Student: The target is glutathione-specific gamma-glutamylcyclotransferase from Alphaproteobacteria.

Target sequence: MNVVRYSGSRTTSDIQDNQTWIFGYGSLIWNPDFKYVEQRIARIFGYHRALCIYSHHYRGTPDKPGLVFGLDKGGSCNGIAFRIRKDEKAEIFAKLHEREMPTKVYTPTWLSVCTGSARVRAYGFVADRQHEQYVTGLSEDEIIFLIRQGKGSAGTCVEYVRKTLDQLAAFGIKEKRLRSFLKKSLFV

Starting binder: MTILEIVRRMEAIAGDNEDQFFDMYYIVHRYGDGDDPPRGERAVEKVAEKYGNEEAEEFLREVLSQ

Predicted starting complex, target first:
Amino acid sequence: MNVVRYSGSRTTSDIQDNQTWIFGYGSLIWNPDFKYVEQRIARIFGYHRALCIYSHHYRGTPDKPGLVFGLDKGGSCNGIAFRIRKDEKAEIFAKLHEREMPTKVYTPTWLSVCTGSARVRAYGFVADRQHEQYVTGLSEDEIIFLIRQGKGSAGTCVEYVRKTLDQLAAFGIKEKRLRSFLKKSLFV
Amino acid sequence: MTILEIVRRMEAIAGDNEDQFFDMYYIVHRYGDGDDPPRGERAVEKVAEKYGNEEAEEFLREVLSQ
Repeated sequence: MNVVRYSGSRTTSDIQDNQTWIFGYGSLIWNPDFKYVEQRIARIFGYHRALCIYSHHYRGTPDKPGLVFGLDKGGSCNGIAFRIRKDEKAEIFAKLHEREMPTKVYTPTWLSVCTGSARVRAYGFVADRQHEQYVTGLSEDEIIFLIRQGKGSAGTCVEYVRKTLDQLAAFGIKEKRLRSFLKKSLFV
Repeated sequence: MTILEIVRRMEAIAGDNEDQFFDMYYIVHRYGDGDDPPRGERAVEKVAEKYGNEEAEEFLREVLSQ
């Protein structure tokens, strides 16, 4: 039996309104660290995926920062919506809080998400543009340097970016510009 | 209180009202460590007015005072 019991595709489109969804666009896509009962390719409007957050802990240090993804204002973003069990909601949201607590670079936000057959609301974490770690206006060379430099408690920034882009590609989500940055960060 | 205990209390207080759960979760996430107390208090007041839920108001003030 596959992950979706034996019902396949039809049953998921009939699921009731009282559902909890979480939108992933970065590391949640390859490392959600919570159980989910369903995932769907999804699109949000009004925000786009960007390497717009300095990483001082997980993928860099204060002296040699890396970059991590955020949802930045403008455009749209293809990502993954995860549906979770109602009885695991408190544990999952506690984990999400702890994951974000050290820096507060993200703001929890209701997102209207388009899935193939439906529109749902999902919780997502949007970049706080007032936070000191929020960054824009970096040149391509600066972005590449920071990806190459970043190494923190969770590993390298290169690996973080690679894992994210590889999993997005497995879902058919192309990020050509970010892939170019990754390629250049791998070649000295 | 641990963050899990806090989130479980929010879930119990909000019941099936996902908007209330989210608004409470946002306050705890943003202000629960004591950052910017005047804005935290105003946020609690706004949530209290929006939902008319005295239990939520009392709980959020308790969390923000720790």

Tutor: Every structure and binding outcome here is a prediction, with no affinity measurement behind it.

Student: The binder's Phe21 rests against target Lys89 and Phe93. What does F21Y do?

Tutor: Computed binding goes down sharply, so the starting design remains our reference, the best so far. Tyr21 meets the same two residues, and the added hydroxyl may be hard to accommodate in this greasy spot.

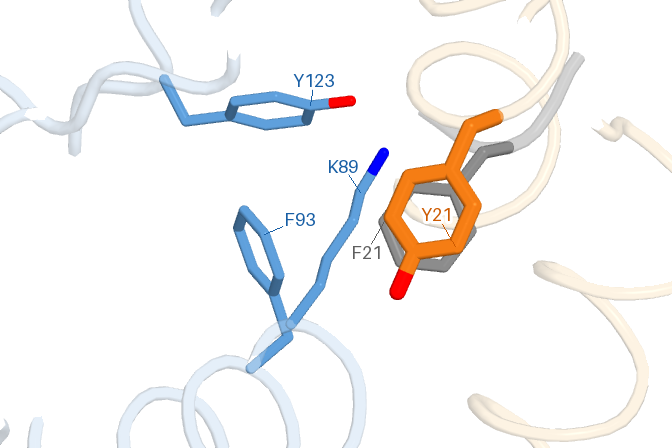
F21Y is shown with the old side chain gray, the new one orange, and target Lys89, Phe93 and Tyr123 blue. Only one of the repeated predictions is pictured each time, with dashes for its possible hydrogen bonds; the description keeps to bonds found in a majority of the models.

Student: What about L4V, E18S and F22T together? On the target, Leu4 touches Ala90, Glu91 and Ala94; Glu18 makes polar bonds to Thr20, Lys89 and Tyr123; and Phe22 covers Pro108, Thr109, Trp110 and Tyr123.

Tutor: Computed binding goes far down, with no reliable placement of the binder. Three smaller side chains probably sacrifice both packing and polar bonds, though their effects can't be separated.

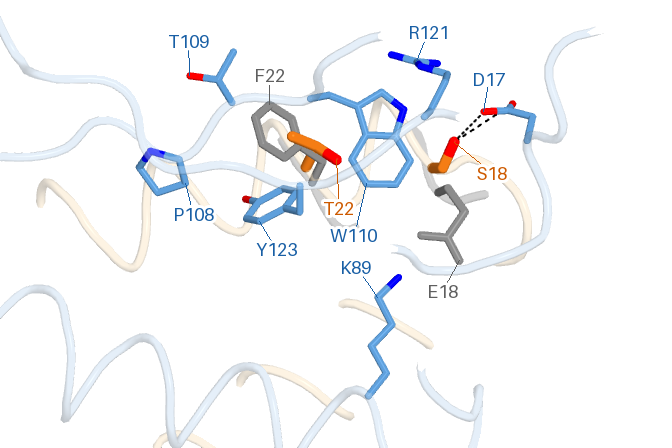
F22T and E18S appear with target residues including Lys89, Pro108, Trp110 and Tyr123.

Student: Back at binder Phe21, against target Lys89 and Phe93, how does F21W fare?

Tutor: Computed binding holds about level, and the reference stays. Trp21 keeps both partners and reaches target Tyr123, so there seems to be room for a larger ring.

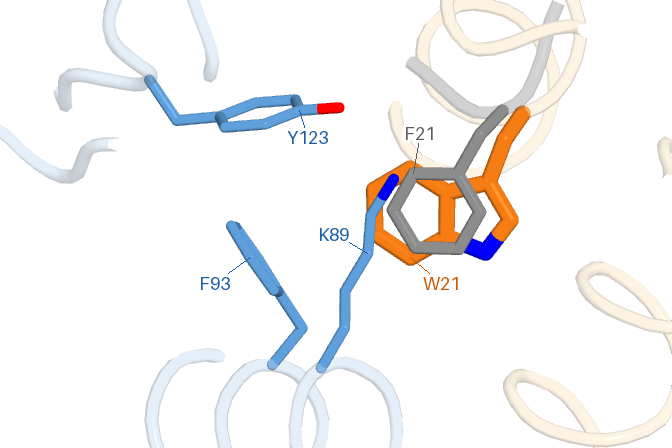
F21W is drawn beside target Lys89, Phe93 and Tyr123.

Student: Consider D19E, H29L and D33R. Binder Asp19 bonds to target Trp110 and Arg121, His29 hydrogen-bonds to target His97 and the Tyr106 backbone, and Asp33 pairs with target Lys104.

Tutor: Computed binding goes down steeply. Glu19 only grazes Trp110, Leu29 touches target His97 and Pro108 without hydrogen bonds, and Arg33 lies against the like-charged Lys104. The lost polar links are a likely joint cause.

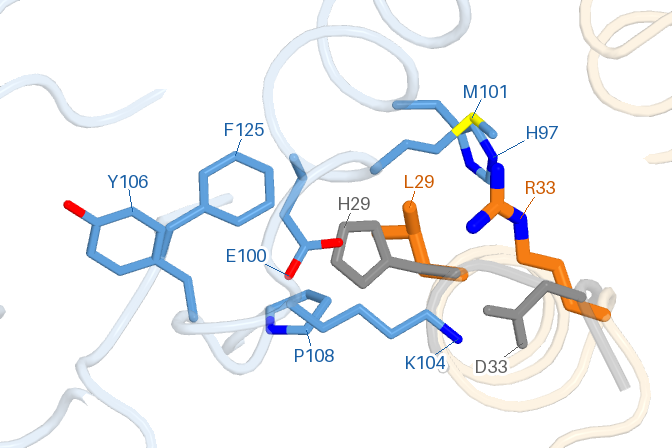
H29L and D33R appear with target residues including His97, Lys104, Tyr106 and Pro108.

Student: Binder Glu11 only brushes target Lys86, Lys89 and Ala90. What happens with E11K?

Tutor: It sends computed binding far down, leaving the binder's position uncertain. A positive charge beside two target lysines is probably repelled.

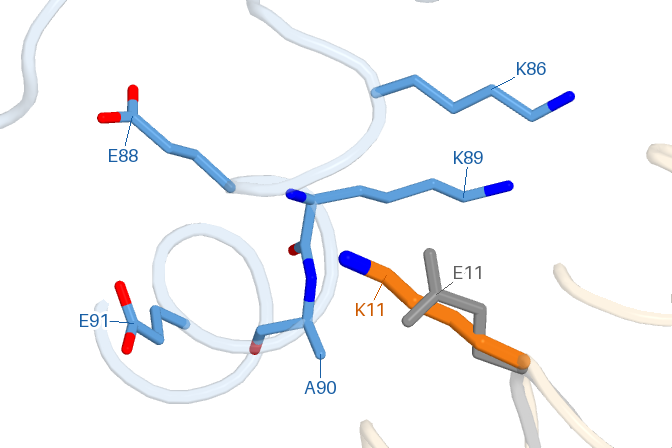
E11K is overlaid on the reference pose near target Lys86, Lys89 and Ala90.

Student: And L4M, V28A and R30E? Binder Leu4 touches target Ala90, Glu91 and Ala94, Val28 skims target His97, and Arg30 has a backbone hydrogen bond to target Lys104, despite their like charges.

Tutor: Down goes computed binding, by a wide margin. No dependable bound arrangement emerges, so contacts can't show which mutation is responsible.

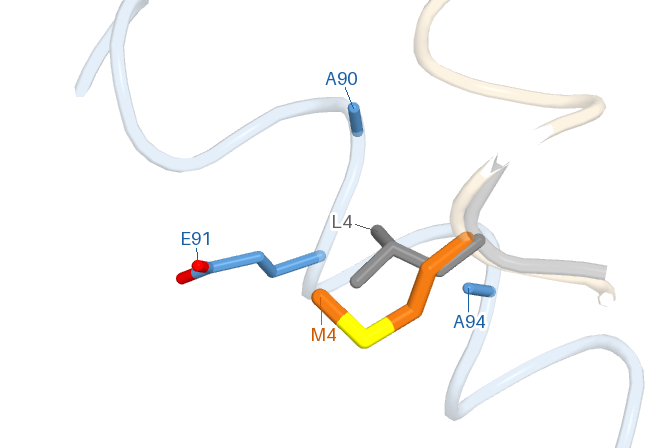
L4M is overlaid on the reference pose beside target Ala90, Glu91 and Ala94.

Student: Take E18Y, D19N and Y25W. Binder Glu18 and Asp19 form salt bridges with target Lys89 and Arg121. Binder Tyr25 lies against target Phe93, His97 and Pro108, hydrogen-bonding to the backbone of the first two.

Tutor: Computed binding goes down heavily. Tyr18 meets target Asp17, Trp110 and Arg121, Asn19 hardly reaches Trp110, and Trp25 trades those backbone bonds for one to target Tyr123. The new contacts apparently can't replace the lost polar network.

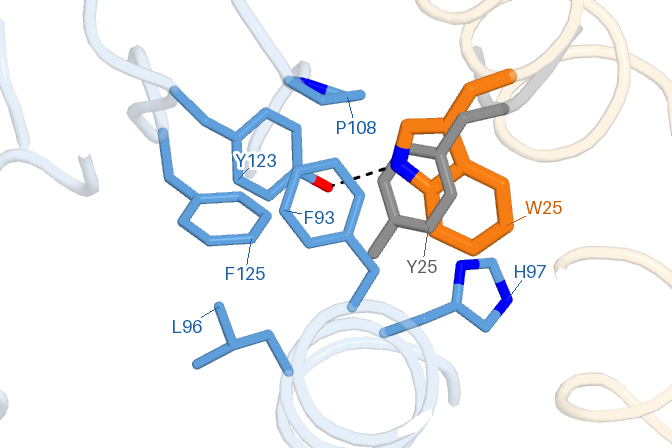
Y25W appears among target residues including Phe93, His97, Pro108 and Tyr123.

Student: Binder Val7 sits on target Ala90 and Ala94. What does V7I change?

Tutor: Computed binding is essentially unchanged, so valine stays. Ile7 also reaches target Phe93, but one extra carbon seems to add little.

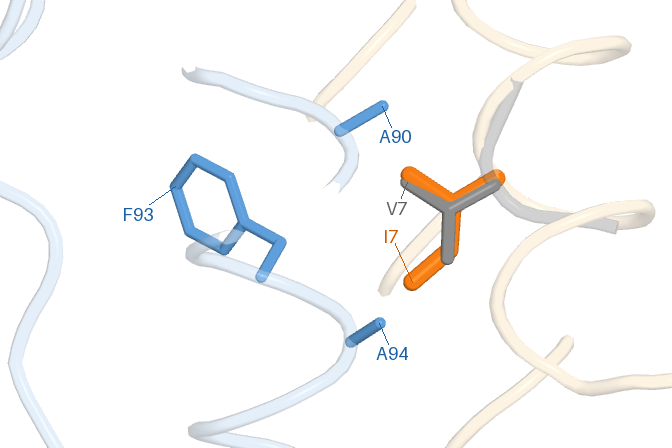
V7I is drawn with target Ala90, Phe93 and Ala94.

Student: What if F21S replaces the binder ring lying against target Lys89 and Phe93?

Tutor: Computed binding goes a long way down. Ser21 hydrogen-bonds to Lys89 but leaves Phe93, and binder Tyr25 loses its bonds to the target backbone. One polar link is probably a poor substitute for a ring's broad surface.

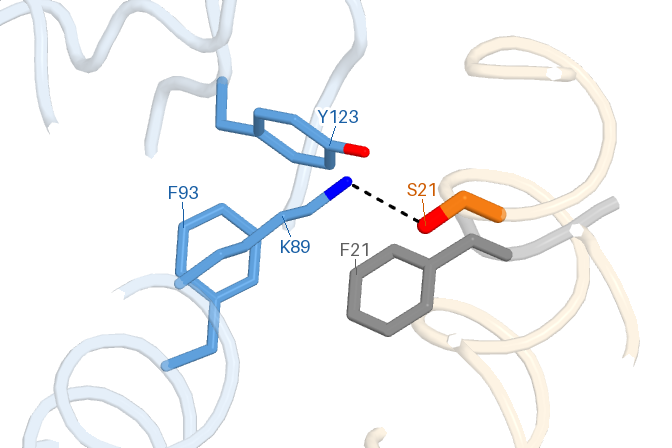
F21S is shown near target Lys89, Phe93 and Tyr123.

Student: And F21I, at that same contact with target Lys89 and Phe93?

Tutor: This variant also takes computed binding far down. Ile21 makes no lasting contact with the target, suggesting that hydrophobicity isn't enough without a ring's reach and flat shape.

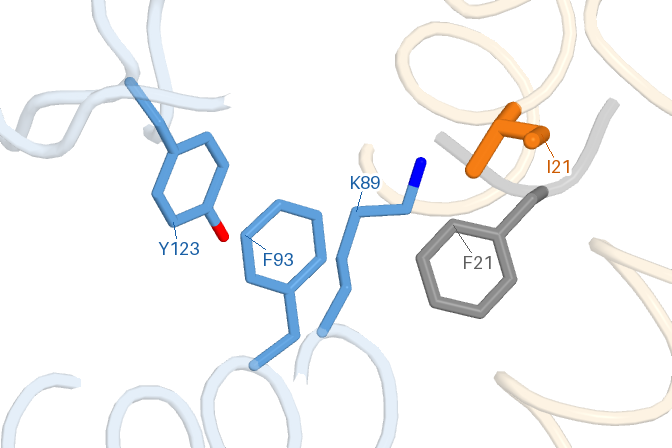
F21I appears with target Lys89, Phe93 and Tyr123.

Student: Binder Phe22 covers target Pro108, Thr109, Trp110 and Tyr123. How does F22M do?

Tutor: Computed binding goes up, and this variant becomes the reference. Met22 has the same partners, so contacts alone don't explain the gain. Its flexible chain may fit that surface more comfortably.

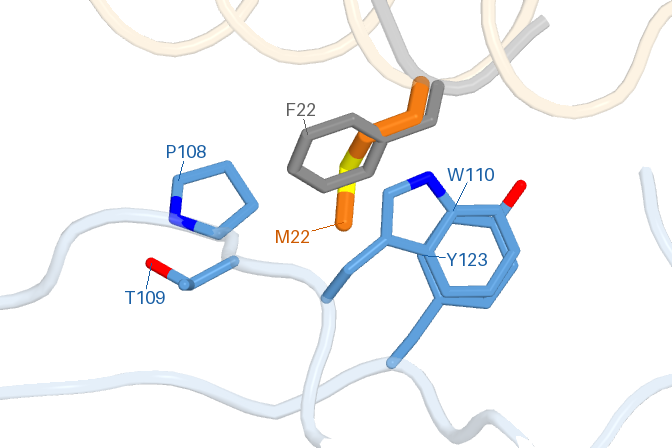
F22M is drawn against target Pro108, Thr109, Trp110 and Tyr123.

Student: On that background, what about L4A, E18P and Y26E? Binder Leu4 touches target Ala90, Glu91 and Ala94, Glu18 engages target Lys89, Trp110 and Tyr123, and Tyr26 leans on target Thr107 and Pro108.

Tutor: Computed binding goes down sharply, and the binder has no clear placement. Proline removes the Glu18 charge and may disturb the second helix, while the other mutations reduce hydrophobic surface. Any of these could contribute.

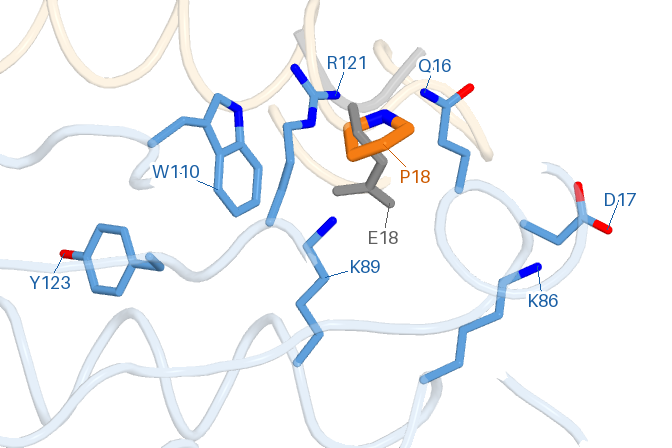
E18P appears with target residues including Lys89, Trp110 and Tyr123.

Student: How about D19L, F21A and H29N? Binder Asp19 bonds to target Trp110 and Arg121, Phe21 now touches target Lys89, Phe93 and Tyr123, and His29 meets target His97, Glu100 and Pro108.

Tutor: They drive computed binding far down, without a trustworthy model of the complex. Losing the Phe21 ring fits earlier results, but the other mutations may matter too.

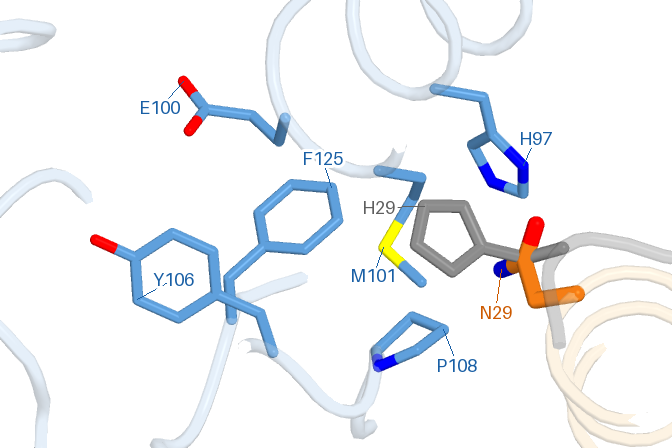
H29N is shown with target residues including His97, Glu100 and Pro108.

Student: Now V7M, E11T and R30M. Binder Val7 sits on target Ala90 and Ala94, Glu11 brushes target Lys86, Lys89 and Ala90, and Arg30 lies close to target Lys104.

Tutor: Computed binding goes up, and all three join Met22 in the reference. Met7 additionally reaches target Phe93 and His97, Thr11 settles against Lys89 and Ala90, and Met30 keeps the backbone bond to Lys104 without the positive charge. Fuller packing and less repulsion are plausible reasons, but no mutation is tested alone.

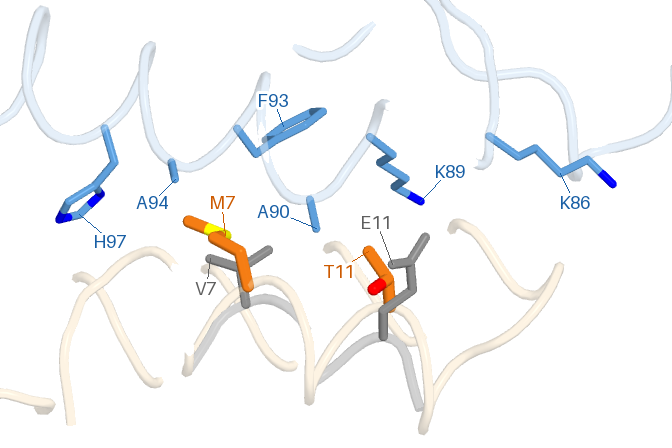
V7M and E11T appear with target Lys86, Lys89, Ala90, Phe93, Ala94 and His97.

Student: Binder Tyr25 now nestles among target Phe93, His97, Pro108 and Phe125, hydrogen-bonding to His97. What does Y25F do?

Tutor: Computed binding scarcely moves, and the reference keeps tyrosine. Phe25 has the same neighbours, which suggests the ring matters more than the hydroxyl.

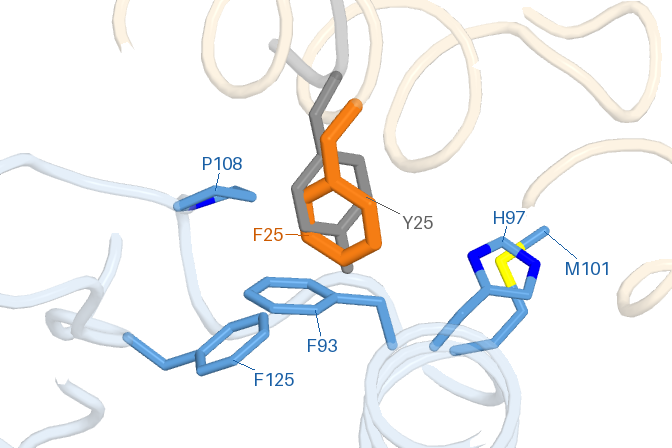
Y25F is drawn among target Phe93, His97, Met101, Pro108 and Phe125.

Student: And E62A? Glu62, in the binder's fourth helix, has no persistent target contact.

Tutor: Computed binding stays about the same, so the mutation isn't kept. Ala62 is likewise clear of the target, which probably explains the indifference.

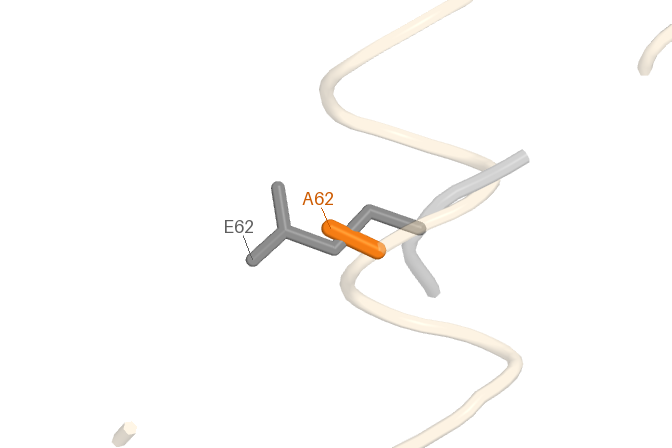
E62A is shown with no target residue near enough to draw.

Student: What of R8E, D16A and D33A? Binder Arg8, Asp16 and Asp33 form salt bridges with target Glu91, Lys86 and Lys104, respectively.

Tutor: Computed binding goes down. Glu8 still touches target Ala90, but the alanines only skim the target, and all three bridges vanish. Their combined loss is the likely cause.

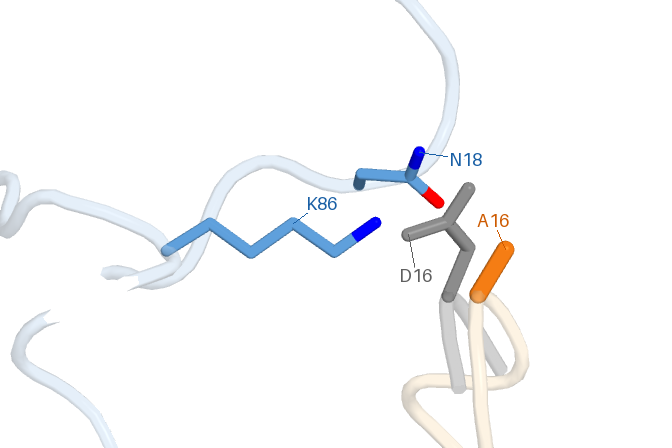
D16A appears beside target Asn18 and Lys86.

Student: How do F21L, M22R and D35G fare? Binder Phe21 touches target Lys89, Phe93 and Tyr123, Met22 covers the patch around target Pro108 and Trp110, and Asp35 pairs with target Lys104.

Tutor: Computed binding goes down, and the binder shifts. Leu21 only grazes Lys89, Gly35 loses the pairing, and Arg22 bridges to target Asp17 while approaching the like-charged target Arg121. The new bridge apparently doesn't repay the combined losses.

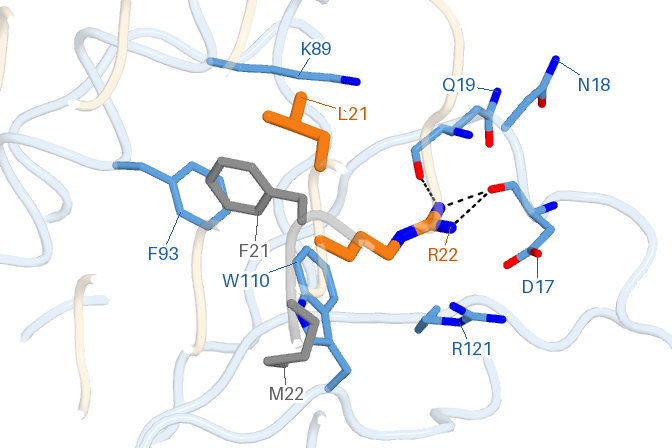
M22R and F21L appear with target residues including Asp17, Lys89, Trp110 and Arg121.

Student: Which design comes out best overall?

Tutor: The one carrying V7M, E11T, F22M and R30M. Its computed binding is far above the start's, and its interface is confidently predicted.

Final binder: MTILEIMRRMTAIAGDNEDQFMDMYYIVHMYGDGDDPPRGERAVEKVAEKYGNEEAEEFLREVLSQ

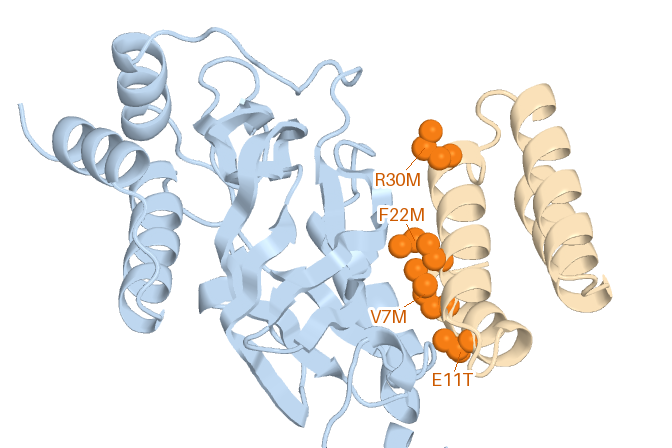
The final complex shows the target in pale blue and the binder in pale orange, with side chains that differ from the start as orange spheres.

Student: So what does this target want from a binder?

Tutor: The predictions favor a hydrophobic centre over target Phe93, Pro108, Trp110 and Tyr123. On the binder, that means phenylalanine or tryptophan at 21, methionine at 22, and tyrosine or phenylalanine at 25. Met7, Thr11 and Met30 are favored as a set.

Around that centre, they favor complementary charges: binder Arg8 for target Glu91, Asp16 for target Lys86, Glu18 for target Lys89, Asp19 for target Arg121, and Asp33 and Asp35 for target Lys104. These look worth keeping, along with binder Leu4 and His29, although that evidence comes from combined mutations. Avoid tyrosine, serine or isoleucine at binder position 21, lysine at 11, and removing several salt bridges at once.